# Side-chain edits in a minibinder against a Crossiella protein

The target was the ferric siderophore reductase C-terminal domain-containing protein from *Crossiella*.

Target sequence: MAAACPEIRIRCDPAPPEALSCARVAAEPEVALGLVAAEMAATAHRVEAAAARTAMSVYAIKIGQATVLPWALGLGWWHPDRVRLGGDGGHGWHTLHLPGAPSPVGLAELVEGIFEGHLFRVAGHLAAVRGCARPTMLGQIGFGIGTAFARAARGGADPARLSLAHQQLCATLPWLAPTGRLLPGPHGLTYLRNHCCLFWTAPDEAACRSCPRRTDEDRLST

Starting minibinder: NPFRESYDRILAGEDLRKKVVELLVLFLIIINFRAAGPDDPLETENGRLLAEVFRALMAVIARLQ

The two are predicted to dock like this:
């Protein structure tokens, strides 16, 4: 029943030497596949495809919180190459290191840097896992972006501003709109994903709150 | 109220950029912390106050841009 909504820790202090560079995650297939292995270890997934889809989803939330979210708030972005992941104490690279301050960015630079420059490369590496073809991985990316906005709205960020920013992203990126919908909900905004992450296959886990196997009414009621 | 004093200094434009980044990071921490029930930071009075301060600051920044 409880949604698989992993805790993400945010740090501004210098990352330890063992922290994983997100530039390397995008550049190096073996580094990206290491995220799948960490996800399997952390959640005991029964199927590698479930670990890969979940790893893509969670990674996209982290990148989204470093990029599209601060952009939507008018605060700039941390370029993905500046971001590092910490893995100490457990759940598959759960710490997000955000060095310094966000930099100014316009929409065109933002979408090029996040997608062609980063997340599409990661998705390409993870497509080596059976059951993780590109359309499914784009669905996980769409979930990550939408979830970054939904979490911010729950925390009190302006839901109208975030909705407009998401609509602007969908208008700019035709592949994004079919991956899901960011809708008004009881906590500001709720993201309804169209692609399953298979998280429910992990021991003691239920289908996530946003799972497409649930009705729209069910997903919006919480 | 120490939040009020910090808020007043931000509105006066002193160290505005630095305080905005600090609030953004604190906001990211809170929205990612997962706890059930009354321990959820977003369900506490202090968490709700932070959200109000964050919204007010974003409104000020939007007017300056």
């Amino acid at each position: 029943m409880a949604a698989a909504c992993p805790e993400i820790r945010i740090r501004c202090d210098p990352a330890p030497p063992e922290a994983l560079s997100c530039a390397r995650v995008a550049a190096e297939p073996e580094v990206a596949l290491g995220l799948v292995a960490a996800e399997m270890a952390a959640t005991a997934h029964r199927v590698e495809a479930a670990a890969a889809r979940t790893a893509m989803s969670v990674y996209a939330i982290k990148i989204g919180q470093a990029t599209v979210l601060p952009w939507a708030l008018g605060l700039g972005w941390w370029h993905p190459d500046r971001v590092r992941l910490g893995g100490d104490g457990g759940h598959g690279w759960h710490t997000l290191h955000l060095p310094g301050a966000p930099s100014p960015v316009g929409l065109a630079e933002l979408v090029e840097g996040i997608f062609e420059g980063h997340l599409f490369r990661v998705a390409g590496h993870l497509a080596a896992v059976r059951g993780c073809a590109r359309p499914t991985m784009l669905g996980q990316i769409g979930f990550g972006i939408g979830t970054a906005f939904a979490r911010a709205a729950r925390g009190g960020a302006d839901p109208a501003r975030l909705s407009l920013a998401h609509q602007q992203l969908c208008a700019t990126l035709p592949w994004l709109a079919p991956t899901g919908r960011l809708l008004p909900g009881p906590h500001g905004l709720t993201y309804l994903r169209n692609h399953c992450c298979l998280f429910w296959t992990a021991p003691d886990e239920a289908a996530c709150r946003s799972c497409p196997r649930r009705t729209d009414e069910d997903r919006l009621s919480t | 109220n120490p939040f009020r004093e910090s808020y007043d200094r931000i509105l006066a434009g002193e160290d505005l950029r630095k305080k905005v980044v600090e609030l953004l990071v604190l906001f990211l921490i809170i929205i990612n912390f997962r706890a059930a029930g009354p321990d959820d930071p977003l369900e506490t009075e202090n968490g709700r106050l932070l959200a109000e301060v964050f919204r007010a600051l974003m409104a000020v920044i939007a007017r300056l841009q």

All structures and binding outcomes described here were predicted by computation, not measured.

## Phe27→Lys

Phe27→Lys was predicted to be strongly deleterious. In the starting design, this ring on the binder's second helix lay against target Ala152, Gly155 and Ala157; with lysine, the binder could not be placed reliably. These small residues probably offered a surface suited to a flat ring, with little to compensate a charge.

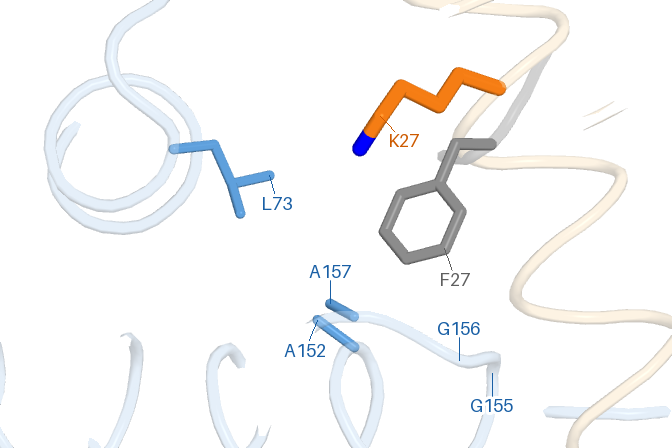
Phe27→Lys beside target Ala152, Gly155 and Ala157, with the old side chain gray, the new one orange and target residues blue. The close-ups each come from a single predicted structure, whose polar contacts are dashed; a bond that most other predictions lack is treated as absent in the text.

## Ile29→Gln/Arg34→Lys

Together, Ile29→Gln/Arg34→Lys in the second helix were predicted to be strongly beneficial, and this candidate became the working design. Glutamine kept isoleucine's contact with target Ile10, hydrogen-bonded to its backbone and reached target Ile8. Arg34 had only grazed target Cys5 and Glu7, and lysine found no lasting partner. The hydrogen bond was a plausible contributor, but the edits were not separated and the binder also shifted.

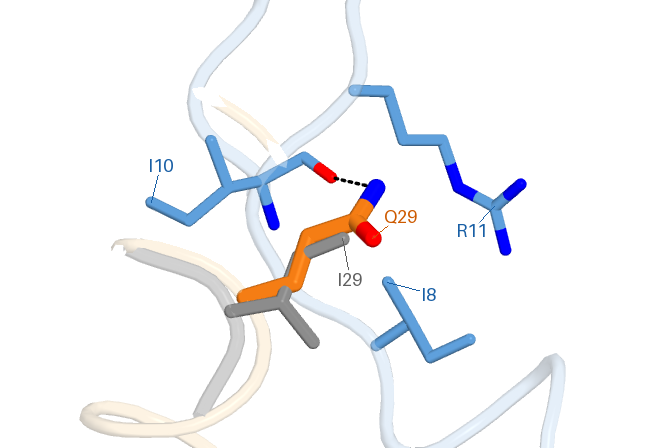
Ile29→Gln beside target Ile8, Ile10 and Arg11.

## Val25→Gly/Phe54→Arg

The prediction for Val25→Gly/Phe54→Arg was strongly deleterious. Glycine, which tends to destabilize helices, gave up valine's packing against target Cys12 and Trp78. In the third helix, Phe54 had covered target Leu73, Gly156 and Ala157. Arginine hydrogen-bonded to the Leu73 backbone but brought its positive charge near target Arg161. Lost packing and repulsion may both have mattered.

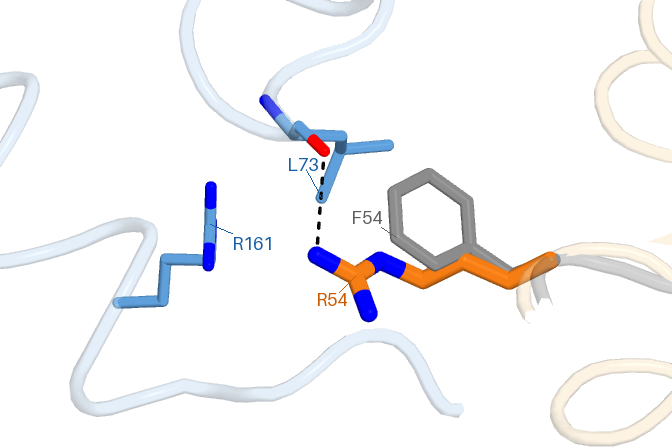
Phe54→Arg near target Leu73 and Arg161, with the old binder overlaid on the new pose.

## Val21→Ile/Lys34→Arg

Val21→Ile/Lys34→Arg, both in the second helix, was predicted to be deleterious. Valine had touched target Ala101 and Pro102, whereas isoleucine kept only Ala101 as the binder moved. Neither residue at binder position 34 engaged the target consistently, so a poorer fit of the larger isoleucine was a possible, though unisolated, cause.

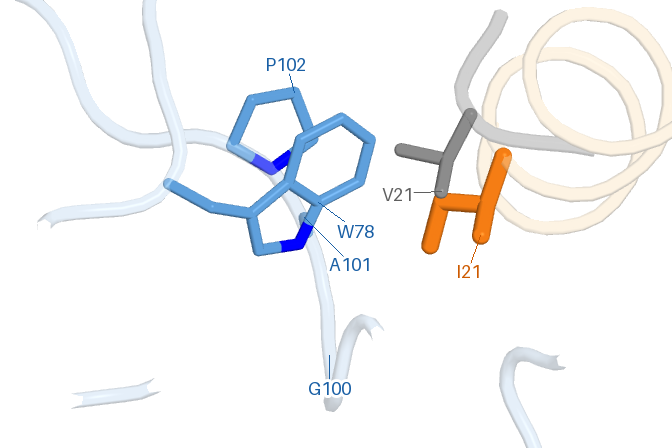
Val21→Ile among target Trp78, Gly100, Ala101 and Pro102.

## Ile31→Asp/Leu50→Phe

A strongly deleterious effect was predicted for Ile31→Asp/Leu50→Phe. Ile31 in the second helix had rested against target Arg151, and Leu50 in the third against target Gly155. Although aspartate can pair with arginine, no dependable complex emerged. Lost nonpolar packing, crowding by the ring or both could have been responsible.

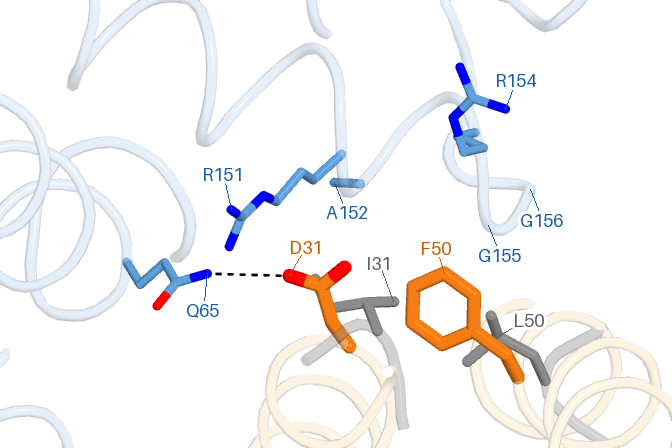
Ile31→Asp/Leu50→Phe near target Gln65, Arg151, Ala152 and Gly155.

## Leu28→Tyr/Leu50→Tyr

The candidate carrying Leu28→Tyr/Leu50→Tyr was predicted to be strongly deleterious. Leu28, midway along the second helix, had met target Ile10, while Leu50 had met target Gly155. With tyrosines, the binding arrangement became uncertain. The rings may have fitted poorly, although neither could be blamed individually.

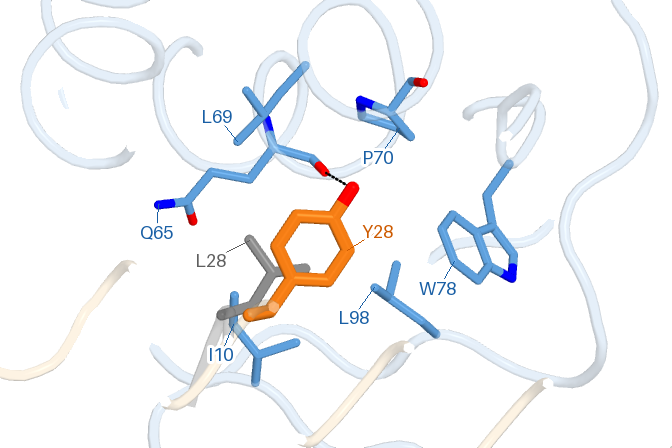
Leu28→Tyr among target Ile10, Gln65, Leu69, Trp78 and Leu98.

## Leu28→His

On its own, Leu28→His was predicted to be strongly deleterious. Leucine's contact with target Ile10 gave way to an ill-defined complex. Because histidine is similar in size but flat and polar, the result suggested that shape or hydrophobicity mattered here, beyond volume alone.

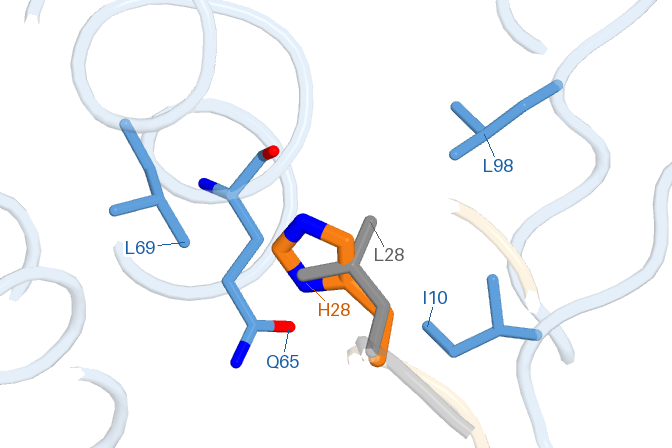
Leu28→His overlaid on the earlier pose, near target Ile10, Gln65, Leu69 and Leu98.

## Val20→Leu/Phe54→Ile

Val20→Leu/Phe54→Ile gave a strongly deleterious prediction. Val20 in the second helix had only brushed target Leu75, and leucine made no persistent contact. Ile54 lost the ring's hold on target Leu73, Gly156 and Ala157, and the binder shifted. A branched side chain, though hydrophobic, apparently could not span that surface, but its share of the penalty was unresolved.

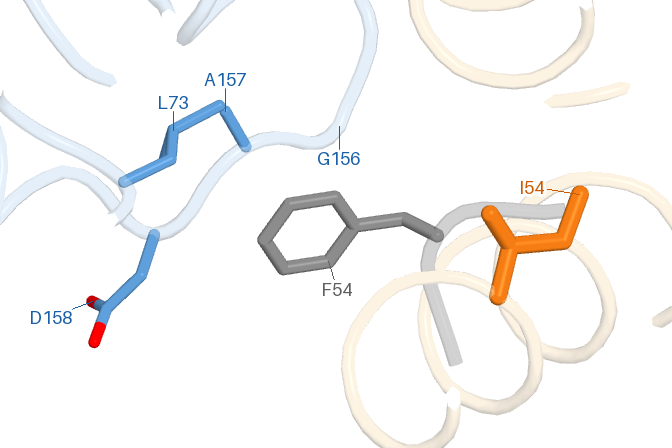
Phe54→Ile beside target Leu73, Gly156 and Ala157.

## Phe3→Tyr

In the first helix, Phe3→Tyr was predicted to be neutral and was not retained. Packing against target Ile8 was exchanged for a hydrogen bond to target Glu7, a natural partner for a hydroxyl. This trade, along with gains and losses elsewhere, seemed to balance out.

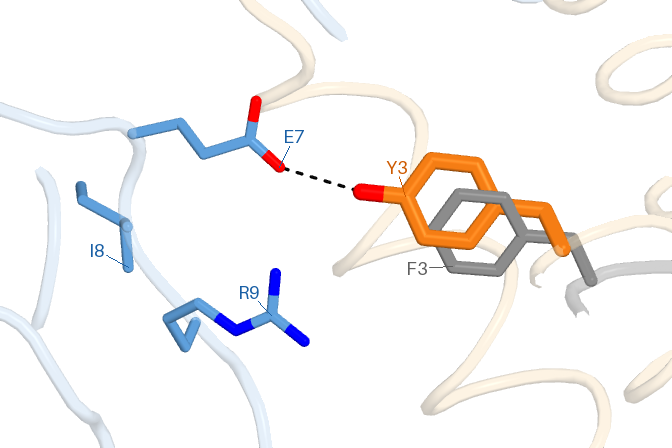
Phe3→Tyr beside target Glu7, Ile8 and Arg9.

## Ile31→Trp

The single edit Ile31→Trp was predicted to be strongly deleterious. Isoleucine had fitted against target Arg151, but the tryptophan candidate had no convincing placement. The indole was probably too large to sit against that target helix. A preference for a medium-sized nonpolar residue would also fit the earlier aspartate result.

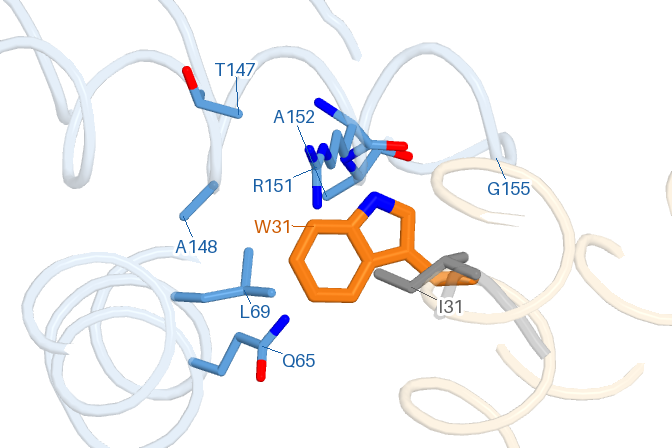
Ile31→Trp among target Gln65, Leu69, Ala148, Arg151 and Ala152.

## Leu50→Trp/Leu57→Phe

For the third-helix pair Leu50→Trp/Leu57→Phe, the predicted effect was strongly deleterious. The rings preserved the leucines' contacts with target Gly155 and Leu75, respectively. However, the binder moved, separating its Val21 from target Pro102 and its Val25 from target Trp78. Added bulk on one helix may have unseated its neighbor.

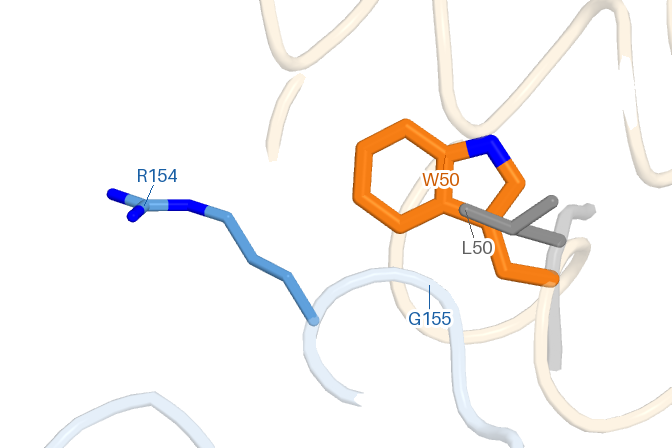
Leu50→Trp beside target Arg154 and Gly155.

## Leu50→Ala

Leu50→Ala was predicted to be beneficial and entered the working design. Alanine still touched target Gly155. Binder Phe27, Leu28 and Ile31 gained contacts with target Ala157, Leu69 and Ala152, respectively, while others lapsed, including that between Leu28 and target Ile10. A small side chain probably let the target loop settle more comfortably, consistent with the poor showing of candidates with rings here.

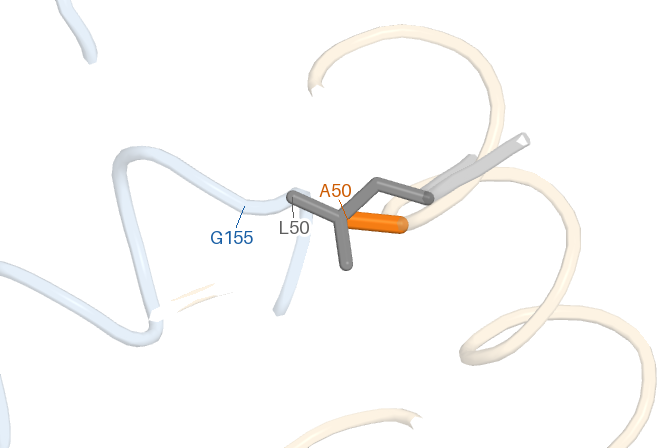
Leu50→Ala beside target Gly155.

## Ala51→Pro

The neighboring edit, Ala51→Pro, was predicted to be strongly deleterious. Alanine's backbone had hydrogen-bonded to that of target Gly155. Proline lacks an amide hydrogen and can distort a helix, either of which could explain why the complex was no longer well defined.

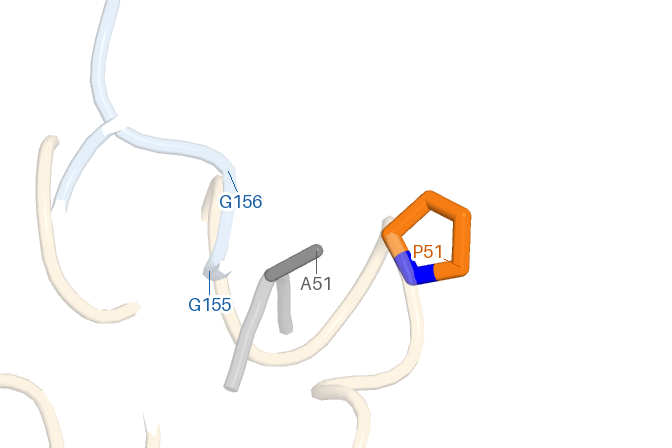
Ala51→Pro overlaid on the earlier pose, beside target Gly155 and Gly156.

## Leu28→Trp/Lys34→Ile

Combining Leu28→Trp/Lys34→Ile was predicted to be strongly deleterious. In the working design, Leu28 touched target Leu69, while Lys34 now lay against target Glu7 and hydrogen-bonded to the backbone of target Cys5. The candidate could not be positioned with confidence. Poor tolerance of rings at position 28 would fit the earlier results, though losing lysine's bond may have contributed.

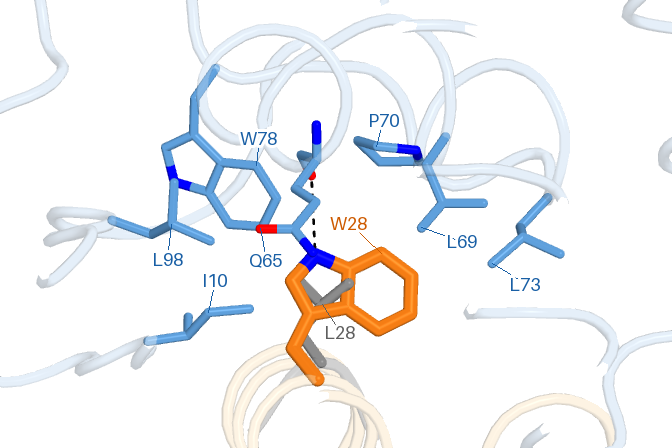
Leu28→Trp among target Ile10, Leu69, Pro70, Leu73 and Trp78.

## Phe27→Gln/Ala50→Arg

A strongly deleterious prediction followed Phe27→Gln/Ala50→Arg. Both original residues had touched target Gly155, with the ring also covering Ala152 and Ala157. No reliable bound arrangement remained. The pair removed an aromatic face and put a long, charged chain where a methyl group had served, and either change might have sufficed.

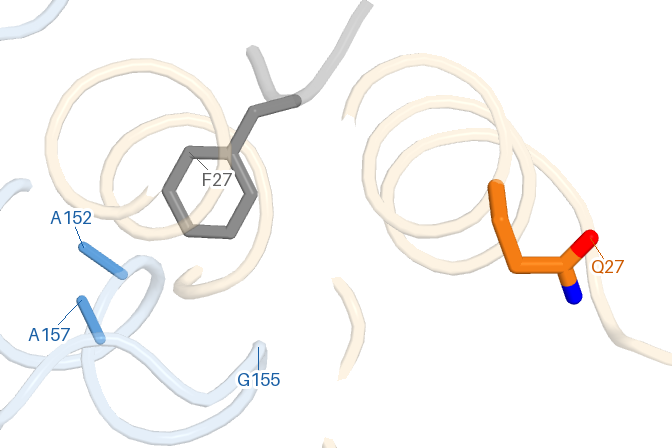
Phe27→Gln overlaid on the earlier pose, near target Ala152, Gly155 and Ala157.

## Gly37→His/Phe54→Tyr

Gly37→His/Phe54→Tyr was predicted to be beneficial, and both edits were carried forward. In a binder loop where glycine had lacked a regular partner, histidine hydrogen-bonded to target Glu7. Tyrosine preserved the aromatic packing against target Leu73, Gly156 and Ala157. The gain may have come from adding a polar contact while keeping the ring, but neither edit was tested alone.

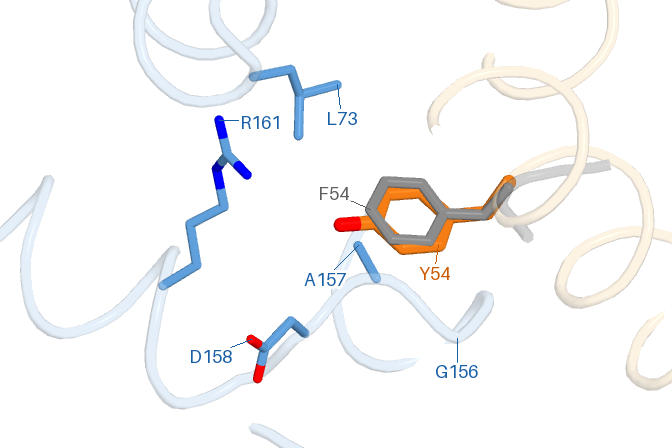
Phe54→Tyr beside target Leu73, Gly156, Ala157, Asp158 and Arg161.

## Leu16→Asp

The predicted effect of Leu16→Asp was neutral, leaving the working design unchanged. Neither side chain at this second-helix position made sustained contact with the target, which probably explained why a new charge was tolerated.

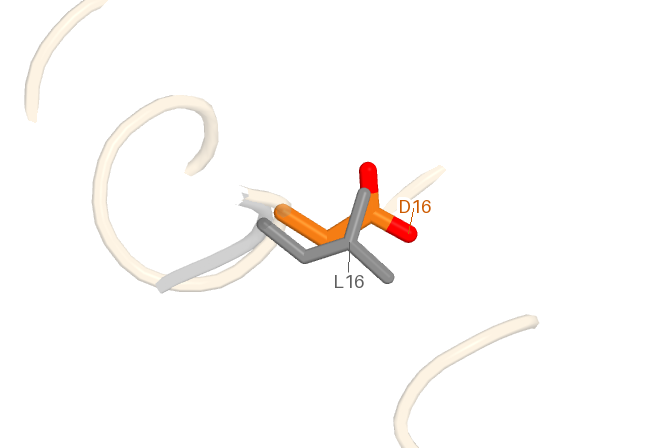
Leu16→Asp, with no target residue near enough to be drawn.

## The resulting design

The best design carried Ile29→Gln/Arg34→Lys/Gly37→His/Leu50→Ala/Phe54→Tyr. Relative to the start, this combination was predicted to be strongly beneficial, and its interface was modelled with confidence.

Final sequence: NPFRESYDRILAGEDLRKKVVELLVLFLQIINFKAAHPDDPLETENGRLAAEVYRALMAVIARLQ

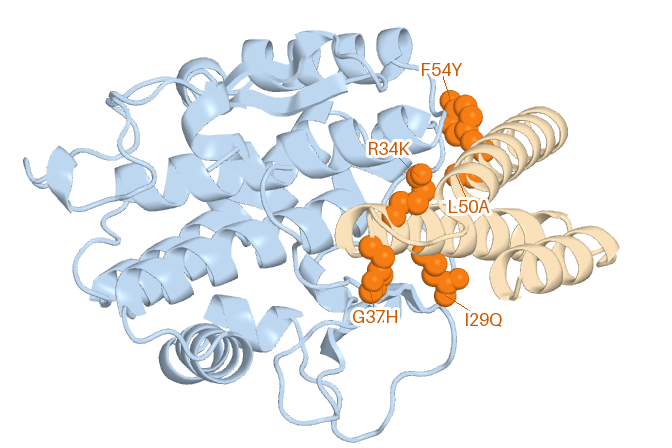
The final complex, with the target pale blue, the binder pale orange and side chains differing from the start as orange spheres.

## What this target wants from a binder

The predictions favored a largely nonpolar face on the binder's second helix. Val20, Val21, Leu24 and Val25 covered a target surface including Cys12, Leu75 and Trp78. Further along, single edits supported an aromatic Phe27 and medium-sized aliphatic residues at 28 and 31. Polar groups complemented this packing: binder Gln29 bonded to the backbone of target Ile10, Asn32 to target Gln65, Arg151 and the Ile8 backbone, and His37 to target Glu7.

On the third helix, the favored pattern was a small residue at 50, a backbone at 51 free to bond with target Gly155, and phenylalanine or tyrosine at 54, although the evidence at 54 came only from paired edits.

The clearest things to avoid were lysine at 27, histidine at 28, tryptophan at 31 and proline at 51. Paired edits also cautioned against glycine at 25, glutamine at 27, larger rings at 28, aspartate at 31, bulk at 50 and positive charge near target Arg161.